Engineer: The target is the bacterial ribonuclease P protein component.

Target sequence: MLVLSLEADSASSTVLLALPRNCRLLKPGDFRRVFSSGKRSADVYFTVLARNNGLGRARLGLAISKKRCRRAVDRNHLKRLIRESFRESQTLLSGMDIVVLNKRFIPETRNRRYFVSLSKHWRVLIEKCGQSSPF

Starting binder sequence: NDDELMLKLANEIVGEVDIEMEDDSEESLFKWAAAFAEQFLKESEDEEDRKAYKKGLKLYKKRLAQ

The two are predicted to dock like this:
Amino acid sequence: MLVLSLEADSASSTVLLALPRNCRLLKPGDFRRVFSSGKRSADVYFTVLARNNGLGRARLGLAISKKRCRRAVDRNHLKRLIRESFRESQTLLSGMDIVVLNKRFIPETRNRRYFVSLSKHWRVLIEKCGQSSPF
Amino acid sequence: NDDELMLKLANEIVGEVDIEMEDDSEESLFKWAAAFAEQFLKESEDEEDRKAYKKGLKLYKKRLAQ
């Protein structure tokens, strides 16, 4: 067990990394609408779906599969990475409801690879949902 | 019976996902199960998983159409 990992998690407490409830998808209907009508971007790490929501903010839903990522510590790590990437791009993603699904977990993947993957997905989905891309 | 099978399958399907839910009622659980099964069929290549998703969807669509 890595002590540095635990200290980093403590310093980045759930409050600092957590999204407000109004920026989270928490109801089955919210997920169903994204699943049924969303635009898709996928790679080896994630499938990301997004649709326009008619709100003045972005919302994020996470569907992290236990079959694809069996250890809770690894799932929690992915959740934090996804939330961090989303928060950094939150202004650009405004007006979109987004669901992230994980692919089969690949051990020892560096955090940078996850961030590069998610950034590309955000860019692709902004374009597919008909919003202006700053890139 | 259908209700017992629906609940068992819904718990299995939703239990695959580490998700935050506001409402833990049986009706909510079936709606989650239907949404996840529908999406997972698009992505899964595992035949046993696909069978469970299809079976669950048939039951949930019937129940939710009431």

Analyst: All structures and effects on binding here are computed predictions, plausible estimates rather than measurements.

Engineer: What does K42W do in the binder's second helix?

Analyst: It ranks lower than the starting design, which remains the baseline. Binder Lys42 hydrogen-bonds to the backbone of target Phe35, whereas tryptophan rests against target Arg40. Elsewhere, binder Glu16 loses its salt bridge to target Lys67. The added ring contact apparently does not repay the lost polar interactions.

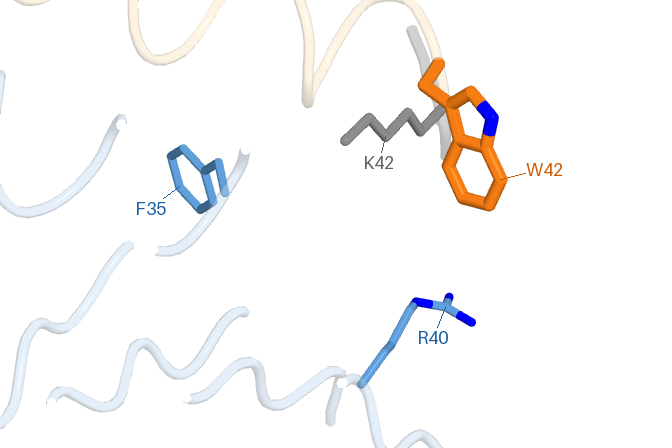
K42W is shown near target Phe35 and Arg40, with the old side chain gray, the new one orange and target residues blue. The close-ups each come from a single predicted structure, whose polar contacts are dashed; the text follows the consensus of the predictions, so the two can differ.

Engineer: And E16Y, in the first helix?

Analyst: The calculation disfavors it. Binder Glu16 makes a backbone hydrogen bond with target Lys66 and pairs its charge with target Lys67. Tyrosine removes that charge, but its placement is too uncertain to say what it does instead.

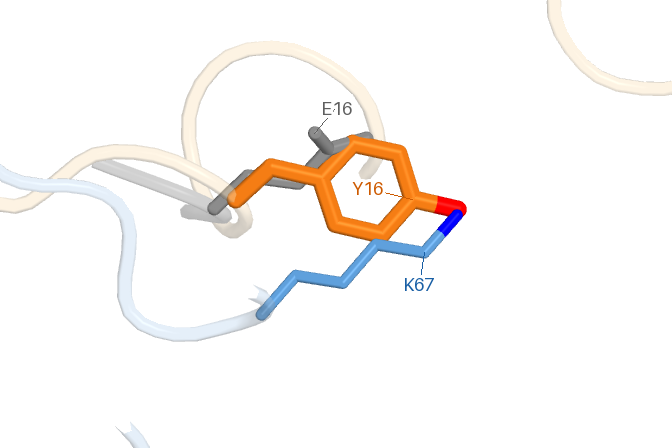
E16Y appears beside target Lys67.

Engineer: How does W32L fare in the second helix?

Analyst: It ranks far lower. Binder Trp32 spreads across target Leu26, Lys27, Pro28 and Phe31, where a loop runs into a helix. Leucine is also hydrophobic, but probably too small to cover that surface. The prediction gives it no reliable position.

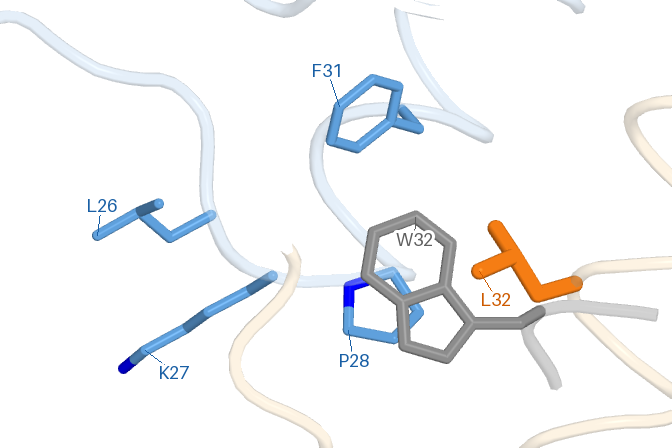
W32L is drawn with target Leu26, Lys27, Pro28 and Phe31.

Engineer: What about Q39F, farther along that helix?

Analyst: It is strongly favored by the calculation and becomes the baseline. Binder Gln39 touches only target Phe35, while phenylalanine also reaches Leu49 and Leu101 on the target's strands. An aromatic ring likely suits this nonpolar patch much better than a polar amide does. The gain comes even though binder Glu16 and Glu22 lose their salt bridges to target Lys67 and Arg21, respectively.

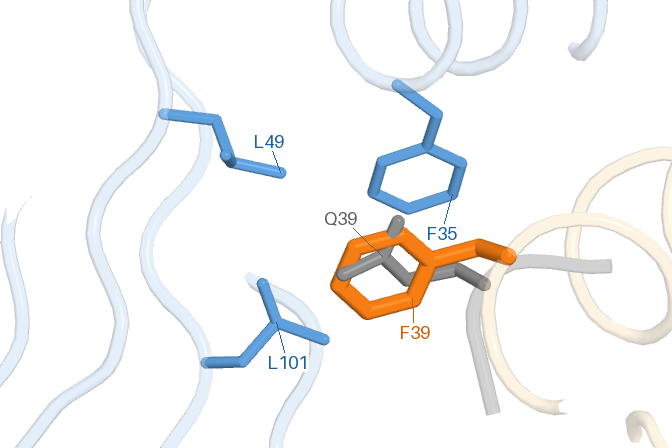
Q39F is shown among target Phe35, Leu49 and Leu101.

Engineer: What happens with N11K in the first helix?

Analyst: The ranking is essentially unchanged, so the baseline keeps Asn11. Neither asparagine nor lysine makes a lasting contact with the target, which may be why the added positive charge matters so little.

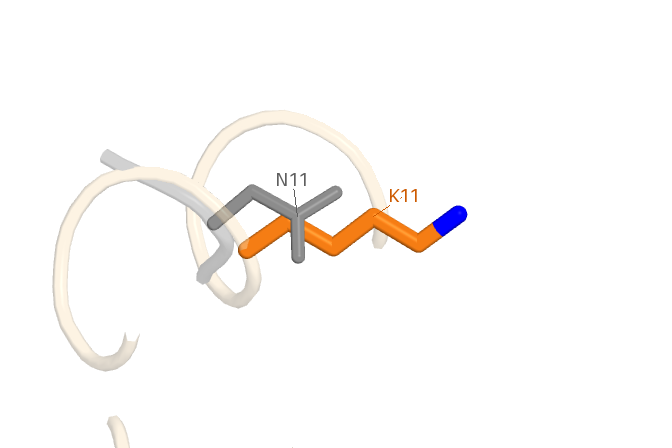
N11K is shown with no target residue near enough to draw.

Engineer: And E43N, in the second helix?

Analyst: That design ranks lower. In the baseline, binder Glu43 forms a salt bridge with Arg40 on a target strand. Asparagine is shorter and neutral, and only grazes target Arg68, so the lost charge pair is the likely cost.

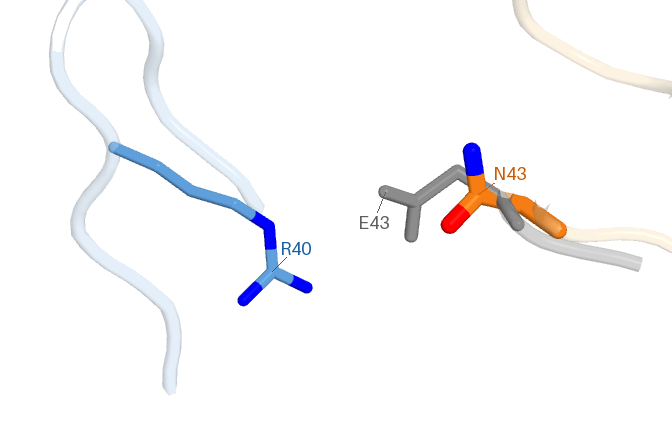
E43N appears alongside target Arg40.

Engineer: How does A34V compare, in the same helix?

Analyst: It ranks higher and joins Q39F in the baseline. Neither alanine nor valine consistently touches the target. Elsewhere, binder Glu16 gains a hydrogen bond and close contact with target Ser65, while binder Asp18 loses touch with target Arg75 and binder Phe36 with target Ala63. Valine might adjust the binder's own packing, but the contacts do not establish a cause.

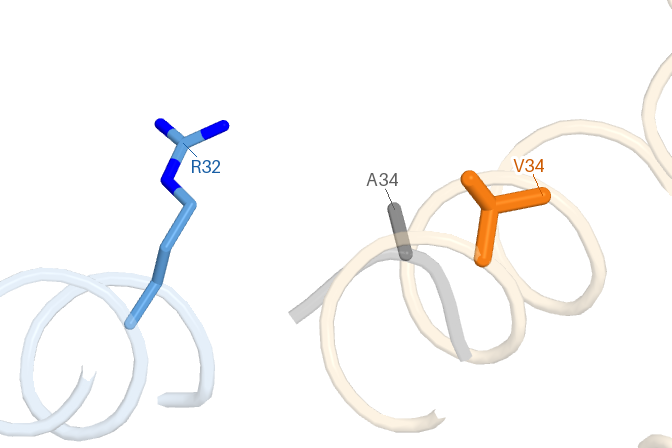
A34V is drawn with target Arg32.

Engineer: With Val34 in place, what does the reversal F39Q do?

Analyst: The calculation strongly disfavors it. Glutamine keeps the contact with target Phe35 but gives up target Leu49 and Leu101. This mirrors the earlier comparison and suggests that reaching those leucines is much of what binder Phe39 contributes.

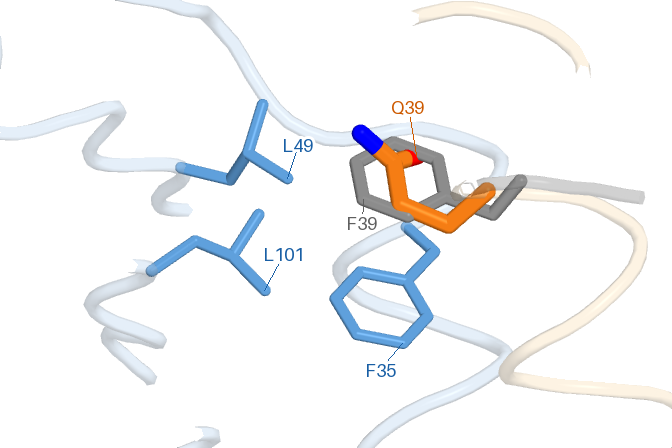
F39Q is shown with target Phe35, Leu49 and Leu101.

Engineer: What about F40I, right next door?

Analyst: It ranks far lower. Binder Phe40 lies against target Leu101, whereas isoleucine finds no stable partner on the target. Binder Glu16 also loses its hydrogen bond to target Ser65, and a new salt bridge from binder Asp49 to target Lys67 does not compensate. Hydrophobicity alone seems insufficient here without the ring's reach.

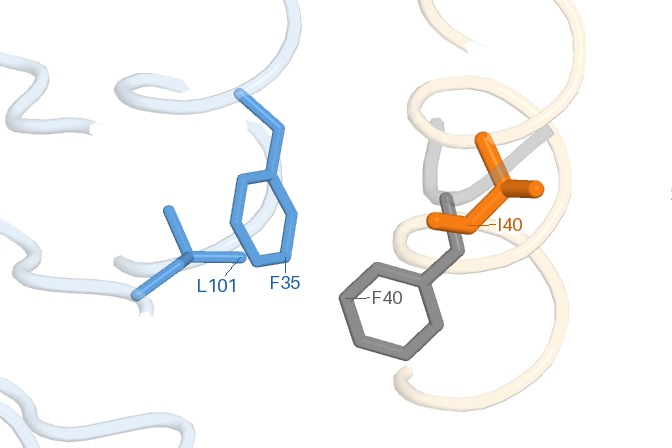
F40I appears near target Phe35 and Leu101.

Engineer: How does V17L fare, in the loop after the first helix?

Analyst: It comes out about level, and Val17 stays. Valine contacts target Phe31, while leucine meets target Ser65. Nearby, binder Ile19 trades target Phe31 for Ala63, and binder Asp18 picks up target Arg75. The gains and losses plausibly cancel.

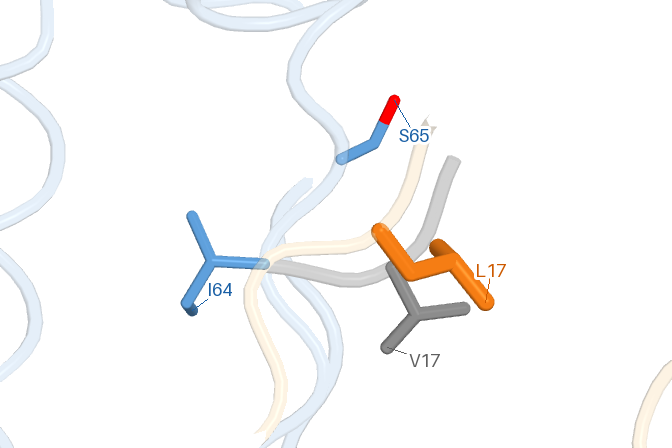
V17L is shown with target Ile64 and Ser65, the old binder overlaid on the new pose.

Engineer: And D18Y, in the same loop?

Analyst: That mutation is heavily disfavored. Binder Asp18 sits against Leu62 on a target strand, and their backbones share a hydrogen bond. Tyrosine moves that bond to target Ile64 and touches target Glu7, Ile64 and Lys79. The binder shifts, and its Glu16 lets go of target Ser65 while its Glu20 loses packing against target Leu26. The bulky ring probably gains its contacts by pulling the loop out of alignment.

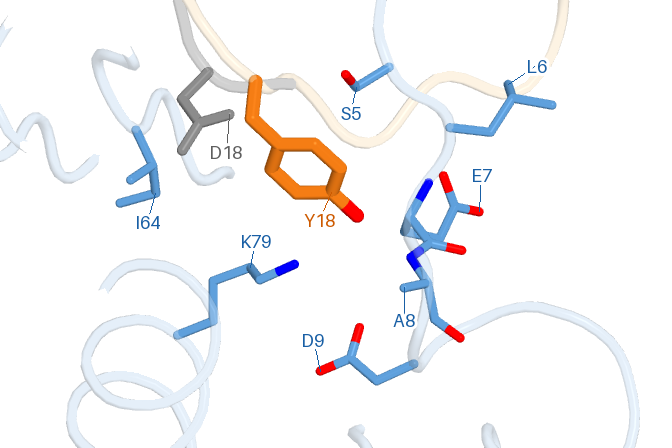
D18Y is drawn with target Ser5, Leu6, Glu7, Ala8, Asp9, Ile64 and Lys79, the old binder superimposed on the new pose.

Engineer: What does D49Y do in the third helix?

Analyst: It ranks lower. Binder Asp49 only brushes target Lys67 in this baseline. Tyrosine lies against that lysine, but binder Glu16 loses its packing against target Ser65. A negative charge near the lysine may be worth more than a ring contact, though the evidence is indirect.

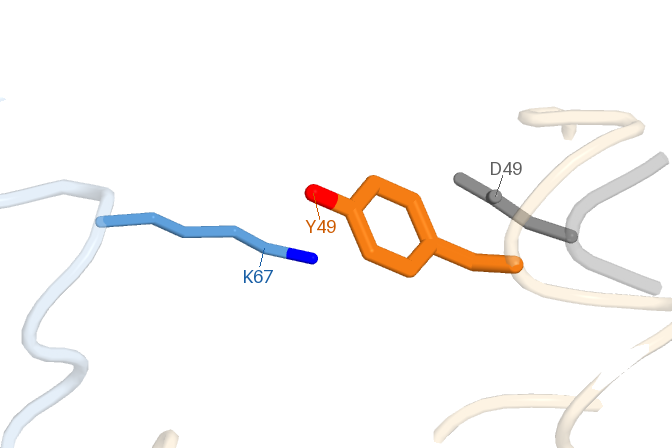
D49Y appears beside target Lys67, with the old binder placed over the new pose.

Engineer: How does E16Y behave on the current baseline?

Analyst: Here it ranks far lower. Binder Glu16 now touches and hydrogen-bonds to target Ser65. Tyrosine instead leans on target Lys67 and makes a backbone hydrogen bond with target Lys66, while binder Ile19 loses target Phe31. Tyrosine is disfavored in both backgrounds, which suggests that a large ring fits poorly beside this target loop.

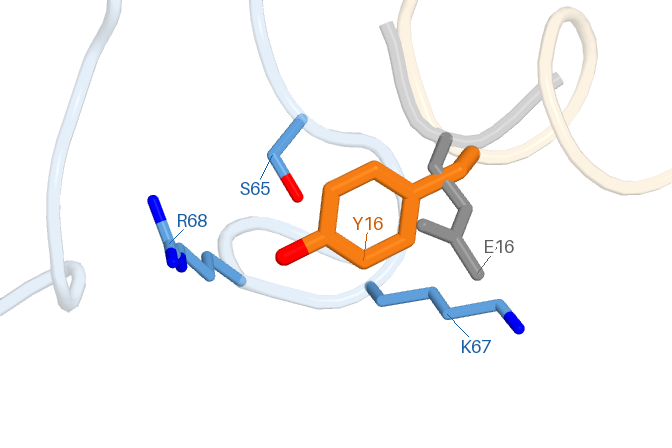
E16Y is shown with target Ser65, Lys67 and Arg68, the old binder overlaid on the new pose.

Engineer: What about F39S, back in the second helix?

Analyst: The calculation disfavors it by a wide margin. Binder Phe39 spans target Phe35, Leu49 and Leu101, and a small polar serine is unlikely to fill that space. Its own contacts cannot be read, because the modelled arrangement is uncertain.

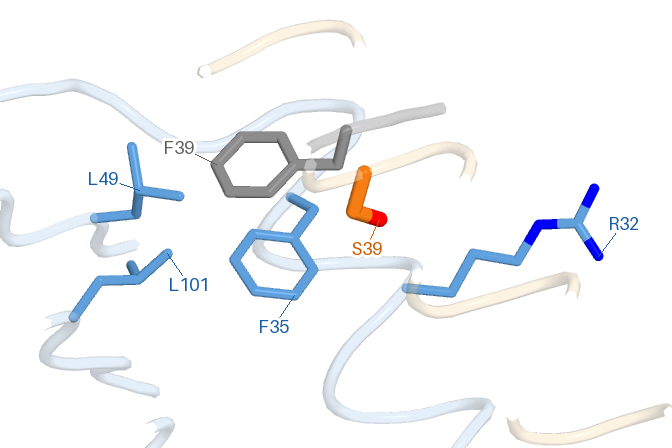
F39S is drawn among target Arg32, Phe35, Leu49 and Leu101.

Engineer: And E16T, at the end of the first helix?

Analyst: This design ranks higher and becomes the baseline. Threonine gives up glutamate's hydrogen bond to target Ser65 but still touches that residue, adds target Ala63, and pairs its backbone with that of target Ile64. Binder Asp49 also gains a salt bridge to target Lys67. A compact side chain may let the backbones fit together better than either glutamate or tyrosine allows.

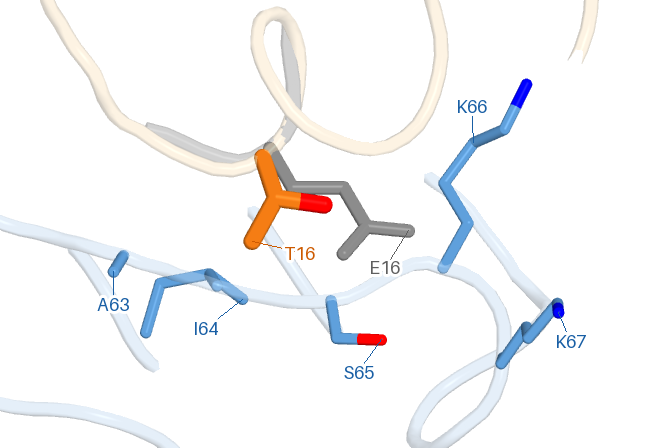
E16T appears with target Ala63, Ile64, Ser65, Lys66 and Lys67.

Engineer: With Thr16 present, how does F39Q compare?

Analyst: It again ranks far lower. Glutamine cannot be placed with confidence this time, but removing the ring that covers target Phe35, Leu49 and Leu101 remains the likely cause. Binder Thr16 evidently does not make up for it.

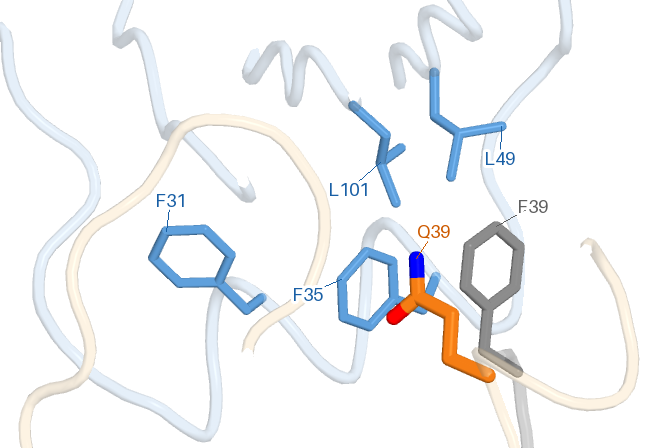
F39Q is shown with target Phe31, Phe35, Leu49 and Leu101, the variant superimposed on the earlier design's pose.

Engineer: What does F36L do, a helical turn away?

Analyst: It is strongly disfavored by the calculation. Binder Phe36 nestles against target Pro28, Phe31 and Phe35, and leucine retains only Phe35. Neighboring contacts go too: binder Val17 loses target Phe35, binder Trp32 loses target Gly29, and binder Ala35 loses target Arg32. The ring seems to help seat this whole region against the target helix.

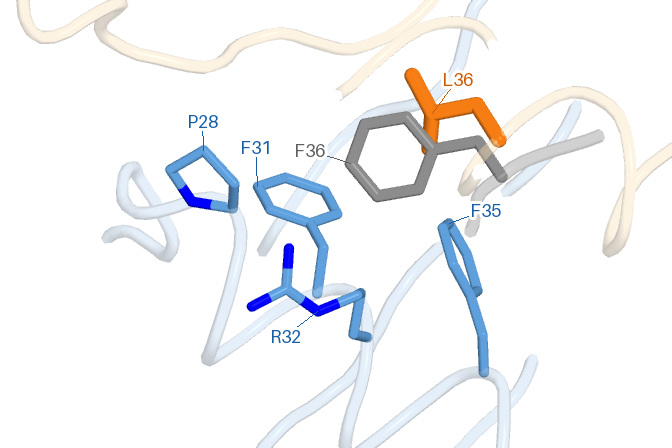
F36L is drawn with target Pro28, Phe31, Arg32 and Phe35.

Engineer: Which design ranks highest overall?

Analyst: The one carrying E16T/A34V/Q39F. It ranks far above the start, and its interface is predicted with confidence.

Final binder sequence: NDDELMLKLANEIVGTVDIEMEDDSEESLFKWAVAFAEFFLKESEDEEDRKAYKKGLKLYKKRLAQ

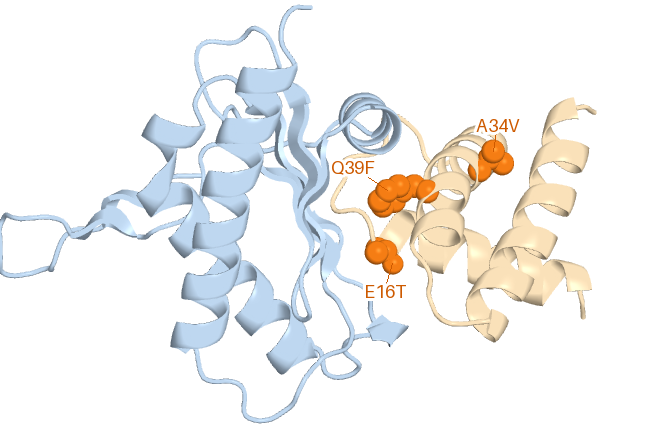
The whole final complex shows the target in pale blue and the binder in pale orange, with side chains that differ from the start as orange spheres.

Engineer: So what does this target want from a binder?

Analyst: The predictions favor an aromatic face on the binder's second helix. Binder Trp32 and Phe36 cover the target helix from Pro28 to Phe35, binder Phe39 links target Phe35 with Leu49 and Leu101, and binder Phe40 adds cover on target Leu101.

Beside that face, they favor compact residues that pair backbone to backbone: binder Thr16 with target Ile64, and binder Asp18 with target Leu62. Binder Val17 and Ile19 supply nonpolar contact with target Phe31, although leucine is tolerated at position 17. Around the edge, binder Glu43 and Asp49 meet target Arg40 and Lys67, and binder Glu20, which no mutation here tests, meets target Arg21. Valine is preferred to alanine at binder position 34, probably for indirect reasons.

For predicted binding, avoid smaller aliphatic or polar replacements on the aromatic face, loss of the acids at binder positions 43 and 49, and bulky rings at binder positions 16, 18, 42 and 49. Rings are favored where they meet the target's hydrophobic patch, and disfavored at the polar rim positions tried, even when they add contacts.